Reading a nanobody interface on a restriction enzyme specificity subunit, one mutation at a time

The target is restriction endonuclease subunit S from an alphaproteobacterium, possibly one domain of the full protein. In type I restriction enzymes, the S subunit recognises the specific DNA sequence. The binder is a nanobody, a single antibody domain that reaches its target mainly through three loops, CDR1, CDR2 and CDR3. All structures and outcomes here come from a prediction model, not from measurements, and real binding may differ.

Target sequence: MRLLRGINVGVGEVRWEPENTVRWTRKADDKLDAWELQAGDLVLGMDRPWISSGVRVAVMQEDDVPSLLLQRVAALRTHQGLVPPFLYRQLQSEAFVHHFLPETTGVSVPHISPSQIGSFVITVPPEEEQQEIVEHIDEQIRQFGELEAEAERAITLLQERRSALISAAVTGKIDLRDTTSNSTEAA

Starting nanobody sequence: EVQLVESGGGLVRAGGSLRLSCAASLRTFSFYFYAFGWFRQDPGKEREFVAAISGFTGRTSYPDSVKGRFTISKDNARNAVYLQMNNLKPEDTAVYYCAVSRNYDRYSESPDYWGQGTQVTVSS

Modelled complex:
């Protein structure tokens, strides 16, 4: 059974790189049932919980189980009335990060605790409204993704144009110096 | 609202393989809110469930008729769902439909949205 450690929790994904995967053999009476993760659990790294790309929170997938939770990873399960996708988006928010920010000094790499996570207050609207909110957020994310793809294509085209201009200049320079004794270099 | 476009259908010999793709054009396409499925239909019959995957958990489901031969998967980066069909048999010949349900935690019995379908023909 794999052990879910902080290194395995990325931004929006759980990663099981072979060099980072540790396993534990379950035994009868080992009393680890309470630490078993389930598909749909939200997992959050408590050391360095966010990076430039976002909060290190992910949804446990079917391929991520069975696995055991370790102490530096928090697991969250929702109650009746709280839609798991809604909570997931709240944990990704700036409001969540702001909840933990040091106000005076300190390292930009925080450590957070289960009690600090539990003190984060959210407004829980009716489930239908939670669904509408998540749908709106997902549409915004999709639109940003389209803009990023367009920007990447434009960068690629500009890089190709730059390479073509450099190649034309080099070829013209080489032709003028080297092999244009019998050709039309003046054109 | 929700537009689903299937591709990858065609003619293949028995024992062969095909991979179907479903590209979703959604105002809210996200693996968090949806379960994705594949159904198939012979002329004169009702649509038959083939495969489903939960967008939120990645849990999959298959009927016995295709279990072990077909695999459903998703690709978040491409907003796409796939059906890998191996060891195809003549009885797998049908129009295959991509479908989406708003039930985030598991596939519902009745999908909310359907694609146009893609023909799969398996010759003996």
């Amino acid at each position: 059974m794999r052990l879910l450690r902080g290194i395995n929790v990325g931004v929006g994904e759980v990663r099981w790189e072979p060099e980072n995967t540790v396993r534990w053999t379950r035994k009868a009476d080992d009393k680890l049932d309470a630490w078993e993760l389930q598909a749909g659990d939200l997992v959050l790294g408590m050391d360095r919980p966010w990076i430039s790309s976002g909060v290190r929170v992910a949804v446990m997938q079917e391929d991520d189980v069975p696995s055991l939770l370790l102490q530096r990873v928090a697991a969250l399960r929702t109650h009746q009335g709280l839609v798991p996708p809604f909570l997931y988006r709240q944990l990704q928010s700036e409001a969540f990060v702001h909840h933990f920010l040091p106000e005076t000094t300190g390292v930009s790499v925080p450590h957070i605790s289960p009690s600090q996570i539990g003190s984060f207050v959210i407004t829980v609207p009716p489930e239908e409204e939670q669904q509408e909110i998540v749908e709106h957020i997902d549409e915004q994310i999709r639109q940003f993704g389209e803009l990023e793809a367009e920007a990447e294509r434009a960068i690629t085209l500009l890089q190709e144009r730059r390479s073509a201009l450099i190649s034309a200049a080099v070829t013209g320079k080489i032709d003028l110096r080297d092999t244009t004794s019998n050709s039309t270099e003046a054109a | 609202e929700v537009q689903l476009v299937e591709s990858g259908g065609g003619l293949v010999r028995a024992g062969g393989s095909l991979r179907l793709s479903c590209a979703a054009s959604l105002r809210t396409f996200s693996f968090y809110f949806y379960a994705f499925g594949w159904f198939r239909q012979d002329p004169g019959k009702e649509r038959e469930f083939v495969a489903a995957i939960s967008g939120f958990t990645g849990r999959t489901s298959y009927p016995d008729s295709v279990k072990g031969r077909f695999t459903i998967s998703k690709d978040n980066a491409r907003n796409a769902v796939y059906l890998q069909m191996n060891n195809l048999k003549p009885e797998d010949t049908a129009v295959y439909y991509c479908a989406v349900s708003r039930n985030y935690d598991r596939y519902s019995e009745s999908p909310d949205y359907w694609g146009q379908g893609t023909q799969v023909t398996v010759s003996s």

Both chains are numbered sequentially from their first residue. The target site has two characters. One part is greasy: Val59, Val83, Pro84, Pro85 and Tyr88, with small Ala39 and Gly40 beside them. The other is largely acidic, with Glu135, Asp138, Glu139 and Glu146 on helices, though Arg142 sits among them. Glu62 adds another negative charge near the greasy part.

In the starting model, the nanobody's Phe56 and Thr57 (CDR2) and Tyr104 (CDR3) cover much of the greasy part. Phe56 rests on Gly40, Val59, Pro84 and Pro85, and its backbone hydrogen-bonds to Gln61. In CDR1, Tyr32 meets Pro85 and Tyr88, while Phe33 meets Gln131 and Val134. Arg59 pairs with Glu62 and Arg102 with Glu135, each through a salt bridge. This design is the first incumbent, meaning the best design so far, and each trial is compared with the incumbent of its moment.

Problem: Trial 1 puts glutamine in place of Tyr104 in CDR3, exchanging an aromatic ring for a polar amide. How does predicted binding respond?

Solution: It is reduced, and the incumbent stays. Tyr104 lies against the target's Val83, Pro84 and Pro85. The model gives no reliable placement for the glutamine variant, so its new contacts can't be read. A likely reason is that a polar, non-aromatic side chain suits this greasy surface less well.

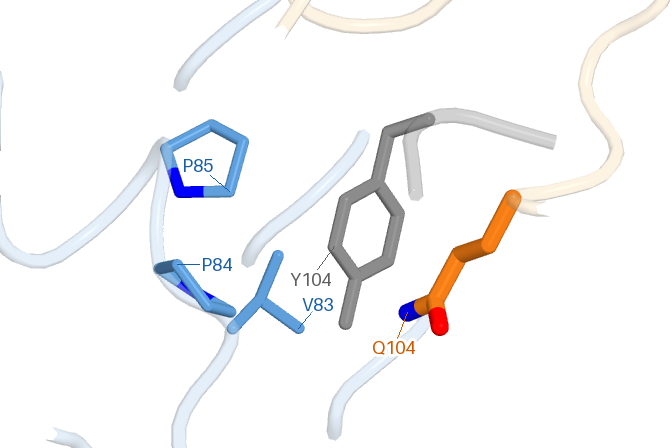
Close-up of glutamine in place of Tyr104, laid onto the earlier design's pose, with the old side chain gray, the new one orange, and the target's Val83, Pro84 and Pro85 blue. In every panel, a dashed line is a polar contact in that particular model; only those that persist from model to model count as bonds in the text.

Problem: Trial 2 puts isoleucine in place of Phe56 in CDR2. Both side chains are greasy, but only one is aromatic. Does the difference matter?

Solution: Computed binding goes down by a large margin, so the incumbent is kept. Phe56 covers Gly40, Val59, Pro84 and Pro85 on the target, and the model can't place the variant with confidence. Perhaps greasiness alone is not enough here, and the broad aromatic ring matters.

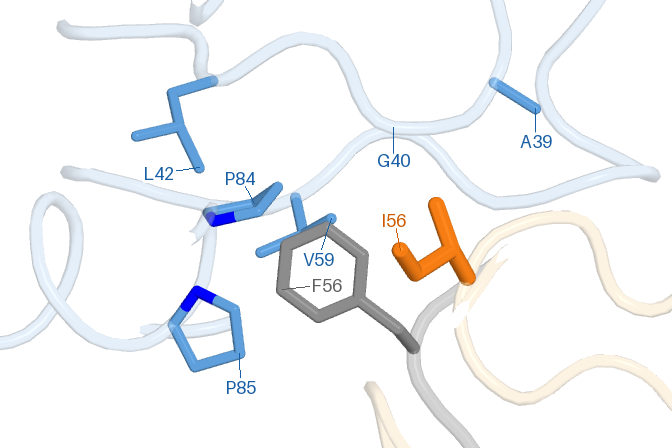
Close-up of isoleucine in place of Phe56, with the target's Val59, Pro84 and Pro85 among the residues drawn.

Problem: Trial 3 combines two mutations: asparagine in place of Ser30 in CDR1, and phenylalanine in place of Tyr104 in CDR3. What is the joint effect?

Solution: The pair is expected to hurt binding, and the incumbent stands. Ser30 hydrogen-bonds to the target's Asp138, and Tyr104 lies on Val83, Pro84 and Pro85. With no dependable pose for the variant, the fate of these contacts is unknown. Phenylalanine keeps the ring and loses the hydroxyl, but the asparagine could equally be responsible.

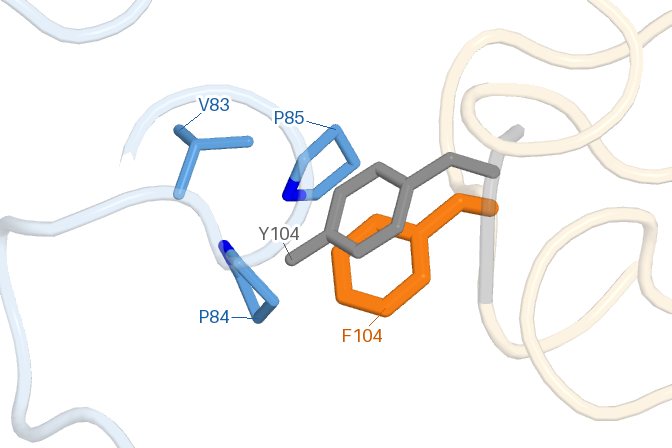
Close-up of phenylalanine in place of Tyr104, with the target's Val83, Pro84 and Pro85.

Problem: Trial 4 makes two mutations in CDR1: glutamine in place of Leu26 and leucine in place of Phe33. Where does this leave the design?

Solution: Predicted binding is improved, and the double mutant becomes the incumbent. Leu26 had a backbone hydrogen bond to the target's Arg142, whereas Gln26 makes no lasting contact. Leu33 keeps Phe33's contacts with Gln131 and Val134 and adds Pro85 and Glu135. The new contacts point towards Leu33 as the helpful change, but the two mutations are not separated here.

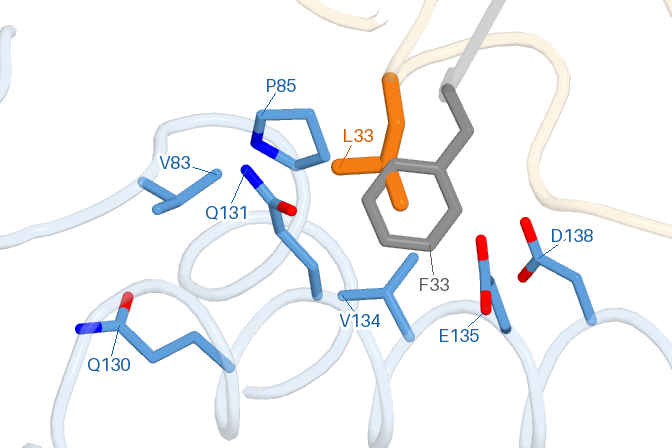
Close-up of leucine in place of Phe33, with the target's Pro85, Gln131, Val134 and Glu135 among the residues drawn.

Problem: Trial 5 returns to CDR2 with asparagine in place of Phe56, a small polar group for a large aromatic one. What does the model predict?

Solution: The mutation is predicted to diminish binding severely, and the incumbent is unchanged. Phe56 still rests on the target's Gly40, Val59, Pro84 and Pro85, but the asparagine variant yields no pose worth interpreting. Asparagine probably offers too little greasy surface for this spot.

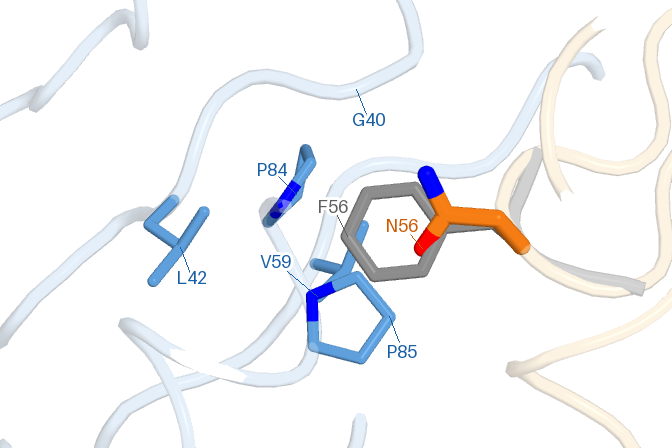
Close-up of asparagine in place of Phe56, with the target's Gly40, Val59, Pro84 and Pro85 among the residues drawn.

Problem: Trial 6 puts glutamine in place of Thr28 in CDR1, a longer polar side chain for a short one. Is the extra length useful?

Solution: It is expected to help, and Gln28 joins the incumbent. Thr28 only grazes the target's Glu139 and Arg142, while Gln28 rests against Glu139, perhaps because it is longer. Contacts also shift elsewhere: Phe56 gains Tyr88 but loses Gly40, and Arg59 trades its contact with Glu62 for a side-chain hydrogen bond to the backbone of Ala39. Tyr34 loses a hydrogen bond to Glu135.

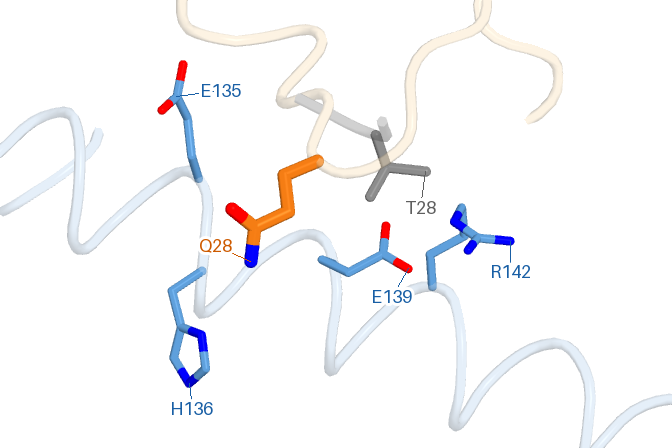
Close-up of glutamine in place of Thr28, with the target's Glu135, Glu139 and Arg142 among the residues drawn.

Problem: Trial 7 puts glutamate in place of Thr57 in CDR2, bringing in a negative charge. How does the site receive it?

Solution: Computed binding goes down, and the incumbent remains. Glu57 keeps everything Thr57 had: contact with the target's Ala39 and Gly40, and a backbone-to-backbone hydrogen bond with Glu62. Nearby, however, Arg59 loses its hydrogen bond to Ala39, while Tyr34 gains one to Glu135. One possible reason is repulsion between the new negative charge and the target's Glu62.

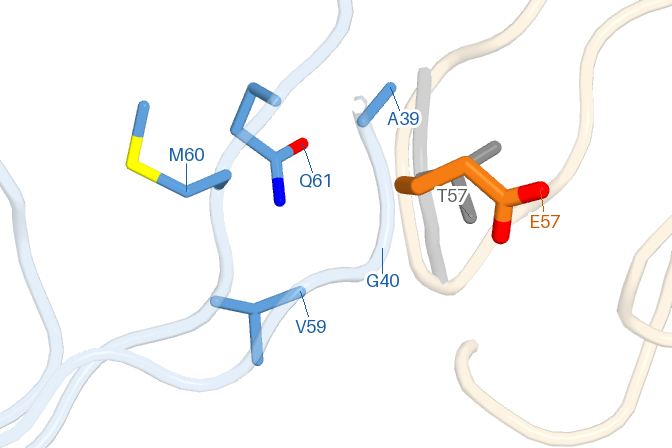
Close-up of glutamate in place of Thr57, with the target's Ala39, Gly40 and Gln61 among the residues drawn.

Problem: Trial 8 trims CDR1 by putting alanine in place of Leu33. Can a much smaller greasy side chain do the same work?

Solution: Predicted binding is greatly reduced, and the incumbent holds. Leu33 touches the target's Pro85, Gln131, Val134 and Glu135. In the variant the nanobody sits differently, and Ala33 meets Ala39 instead. Alanine may simply be too small to fill leucine's place.

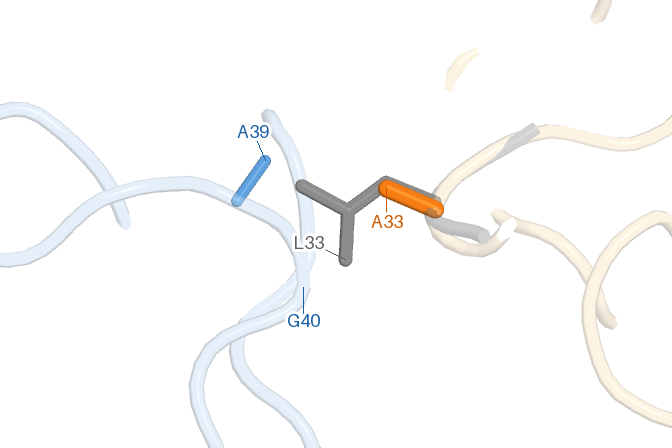
Close-up of alanine in place of Leu33, with the old binder laid onto the new pose and the target's Ala39 and Gly40 drawn.

Problem: Trial 9 makes two mutations in CDR2: proline in place of Phe56 and arginine in place of Gly58. What follows?

Solution: The combination is expected to hurt badly, and the incumbent stays. Phe56 now contacts the target's Val59, Pro84, Pro85 and Tyr88, while Gly58 has only passing contact with Gln61 and Glu62. The variant's pose is too uncertain to read. Loss of the aromatic ring may contribute, but the share due to Arg58 is unknown.

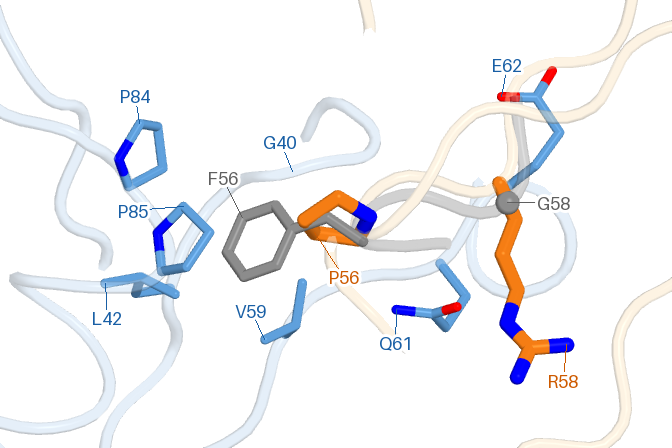
Close-up of proline in place of Phe56 and arginine in place of Gly58, laid onto the earlier design's pose, with the target's Val59, Gln61, Glu62, Pro84 and Pro85 among the residues drawn.

Problem: Trial 10 puts arginine in place of Tyr34 in CDR1, a positive charge close to the target's acidic helices. What does it do?

Solution: It is predicted to diminish binding strongly, so the incumbent is not replaced. Tyr34 makes only slight contact with Glu135, and no trustworthy pose shows where Arg34 goes. Opposite charges should attract, so the contacts do not explain this large loss.

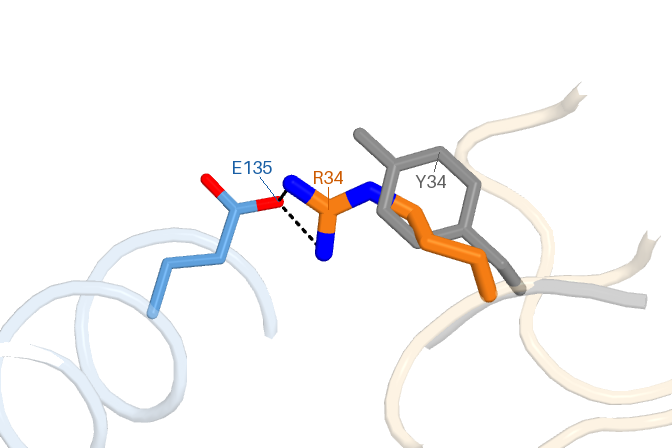
Close-up of arginine in place of Tyr34, with the target's Glu135.

Problem: Trial 11 puts lysine in place of Arg59 in CDR2. The positive charge is kept, but the head group changes. Is charge all that counts?

Solution: Evidently not in the model, where binding falls sharply and the incumbent is retained. Arg59's side chain hydrogen-bonds to the backbone of the target's Ala39, while Lys59 rests on Glu62 without that bond. Elsewhere, Gln28 loses Glu139 and Arg102 loses its hydrogen bond to Gln131. Arginine's larger head group may suit this spot better.

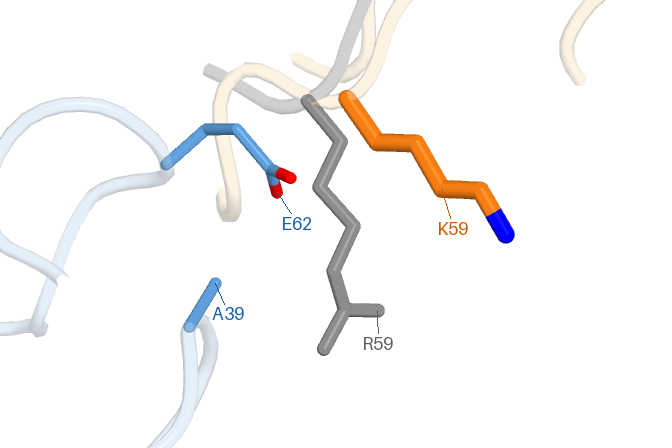
Close-up of lysine in place of Arg59, with the target's Ala39 and Glu62.

Problem: Trial 12 changes two neighbours in CDR1: leucine in place of Tyr32 and phenylalanine in place of Leu33. How does the pair fare?

Solution: Predicted binding is reduced, and the incumbent keeps its place. Position 32 had touched the target's Pro85, Tyr88 and Arg89, and Leu32 keeps only Tyr88. Phe33 loses Glu135 but keeps Pro85, Gln131 and Val134. Arg59 gains a salt bridge with Glu62, while Gln28 loses Glu139. This trial alone can't say which mutation is to blame.

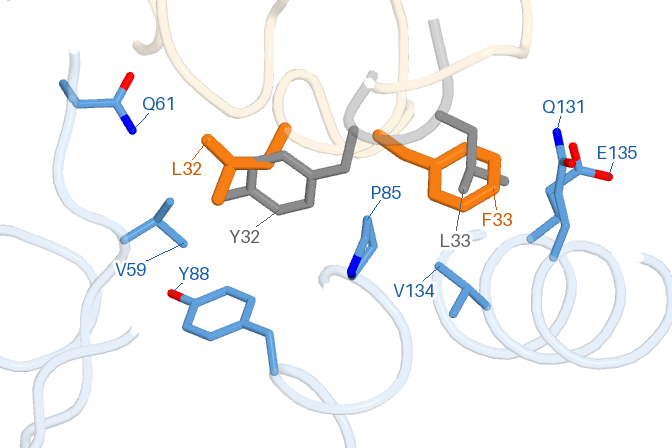
Close-up of leucine in place of Tyr32 and phenylalanine in place of Leu33, with the target's Pro85, Tyr88, Gln131, Val134 and Glu135 among the residues drawn.

Problem: Trial 13 puts asparagine in place of Phe29 in CDR1 and proline in place of Gly58 in CDR2. Neither position is central to the interface. Does that make them free to change?

Solution: Together they cause a large drop in computed binding, and the incumbent stands. Phe29 barely reaches the target's Asp138, and Gly58 only skims Gln61 and Glu62. No firm pose emerges for the variant. Such thin contacts don't account for the size of the loss, and either mutation could be the cause.

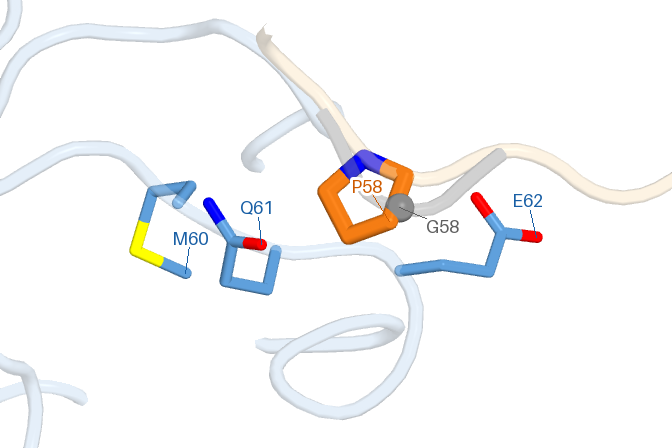
Close-up of proline in place of Gly58, laid onto the earlier design's pose, with the target's Met60, Gln61 and Glu62.

Problem: Trial 14 puts methionine in place of Phe56, a long and greasy side chain without a ring. Is it an adequate substitute?

Solution: The model says no: predicted binding is much reduced, and the incumbent stays. Met56 keeps contact with the target's Val59 and Pro85 but loses Pro84, Tyr88 and the backbone hydrogen bond to Gln61. The whole pose also changes. The missing aromatic ring is again a plausible reason.

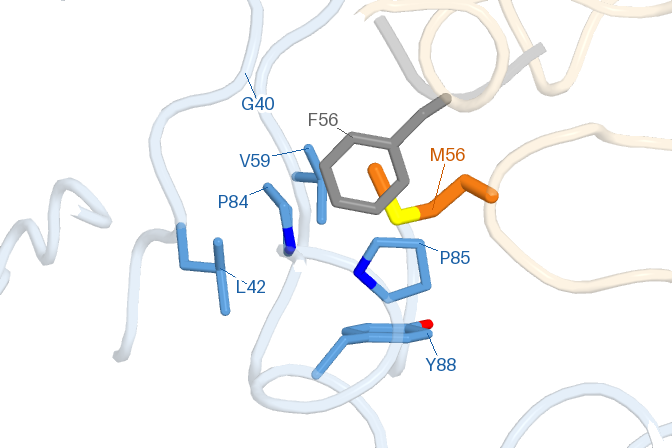
Close-up of methionine in place of Phe56, with the target's Val59, Pro84, Pro85 and Tyr88 among the residues drawn.

Problem: Trial 15 tries valine in place of Phe56, greasy but compact. What is the effect?

Solution: It is expected to hurt a great deal, leaving the incumbent as it was. Phe56's contacts with Val59, Pro84, Pro85 and Tyr88 are at stake, though the model offers no clear view of what replaces them. Valine is both smaller than phenylalanine and non-aromatic, which probably leaves the greasy patch poorly covered.

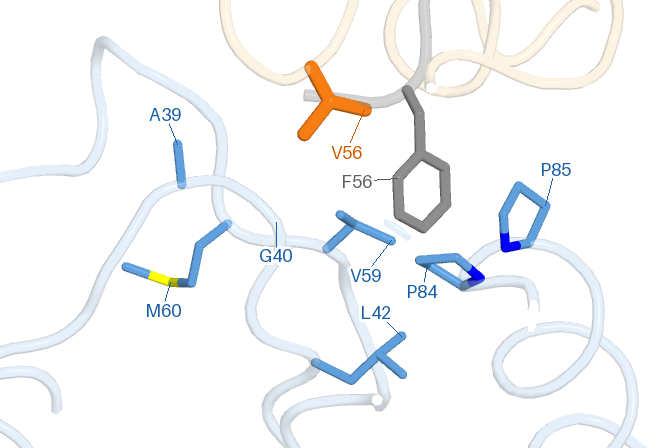
Close-up of valine in place of Phe56, with the target's Val59, Pro84 and Pro85 among the residues drawn.

Problem: Trial 16 alters two charged positions: glutamate in place of Arg27 in CDR1 and asparagine in place of Arg102 in CDR3. How much do these arginines matter?

Solution: As a pair, a great deal: computed binding goes down steeply, and the incumbent survives. Arg102 forms a salt bridge with the target's Glu135 and a hydrogen bond to Gln131, while Arg27 lightly touches Glu139 and Arg142. In the variant's altered pose, Asn102 meets Glu62 and Glu27 has no lasting contact. Removing positive charge near acidic residues is a likely cause, though the two mutations are not separated.

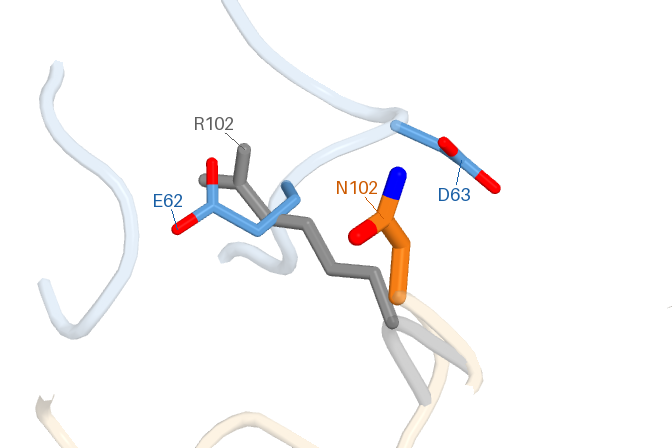
Close-up of asparagine in place of Arg102, with the old binder laid onto the new pose and the target's Glu62 and Asp63 drawn.

Problem: Trial 17 puts leucine in place of Tyr32 in CDR1, this time with Leu33 left alone. What does the single mutation do?

Solution: It is predicted to boost binding, and Leu32 enters the incumbent. Leu32 keeps contact with the target's Pro85 and Tyr88 and gives up Arg89. A shorter contact list doesn't explain a gain, though a purely greasy side chain may suit Pro85 and Tyr88. The result also suggests that Phe33 was the harmful partner in trial 12, at least beside Leu32.

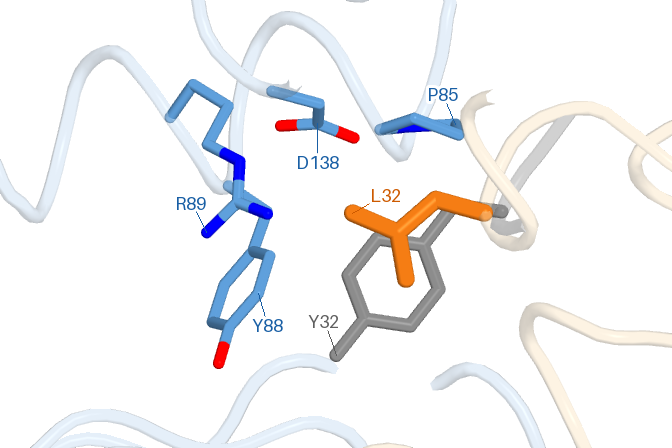
Close-up of leucine in place of Tyr32, with the target's Pro85, Tyr88 and Arg89 among the residues drawn.

The last incumbent is the best design overall. It carries Gln26, Gln28, Leu32 and Leu33, and its predicted binding is far better than the starting design's, with moderate confidence in the modelled interface.

Final nanobody sequence: EVQLVESGGGLVRAGGSLRLSCAASQRQFSFLLYAFGWFRQDPGKEREFVAAISGFTGRTSYPDSVKGRFTISKDNARNAVYLQMNNLKPEDTAVYYCAVSRNYDRYSESPDYWGQGTQVTVSS

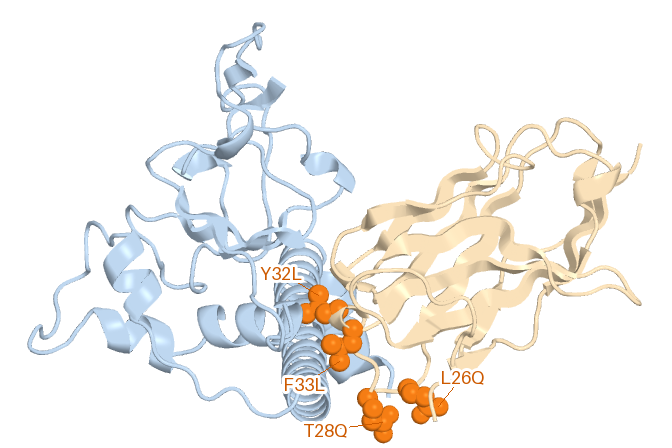
The whole final complex, with the target pale blue, the binder pale orange, and the side chains that differ from the start shown as orange spheres.

What does this target want from a binder? Above all, the predictions favor an aromatic side chain at position 56, against Val59, Pro84, Pro85 and Tyr88. Isoleucine, asparagine, methionine and valine each bring a large predicted loss, as does proline alongside Arg58. Tyrosine is favored at 104, on Val83, Pro84 and Pro85. Glutamine is worse there, while phenylalanine was tried only together with Asn30.

In CDR1, the predictions favor leucine at both 32 and 33, facing Pro85, Tyr88, Gln131 and Val134. Alanine at 33 is far worse. Phenylalanine at 33 looks less suitable, but it was never compared with leucine on its own. Glutamine at 28 helps by itself, near Glu139. Gln26 arrived together with Leu33, so its own value is unknown.

Around the acidic residues, positive charge in the right form is favored. Arg59 outperforms lysine, and its side chain hydrogen-bonds to the backbone of Ala39. Arg102 pairs with Glu135, and in the final model Arg27 pairs with Glu146. Those last two arginines were changed only together, so the importance of each is uncertain. Extra positive charge is no cure-all, since arginine at 34 is predicted to hurt badly.

The predictions advise against a negative charge at 57, close to Glu62, and against small or polar replacements for the greasy side chains at the centre. They also call for caution at Phe29 and Gly58, which touch the target little but were part of pairs with large predicted losses. A sparse contact list does not mean a position is free to change.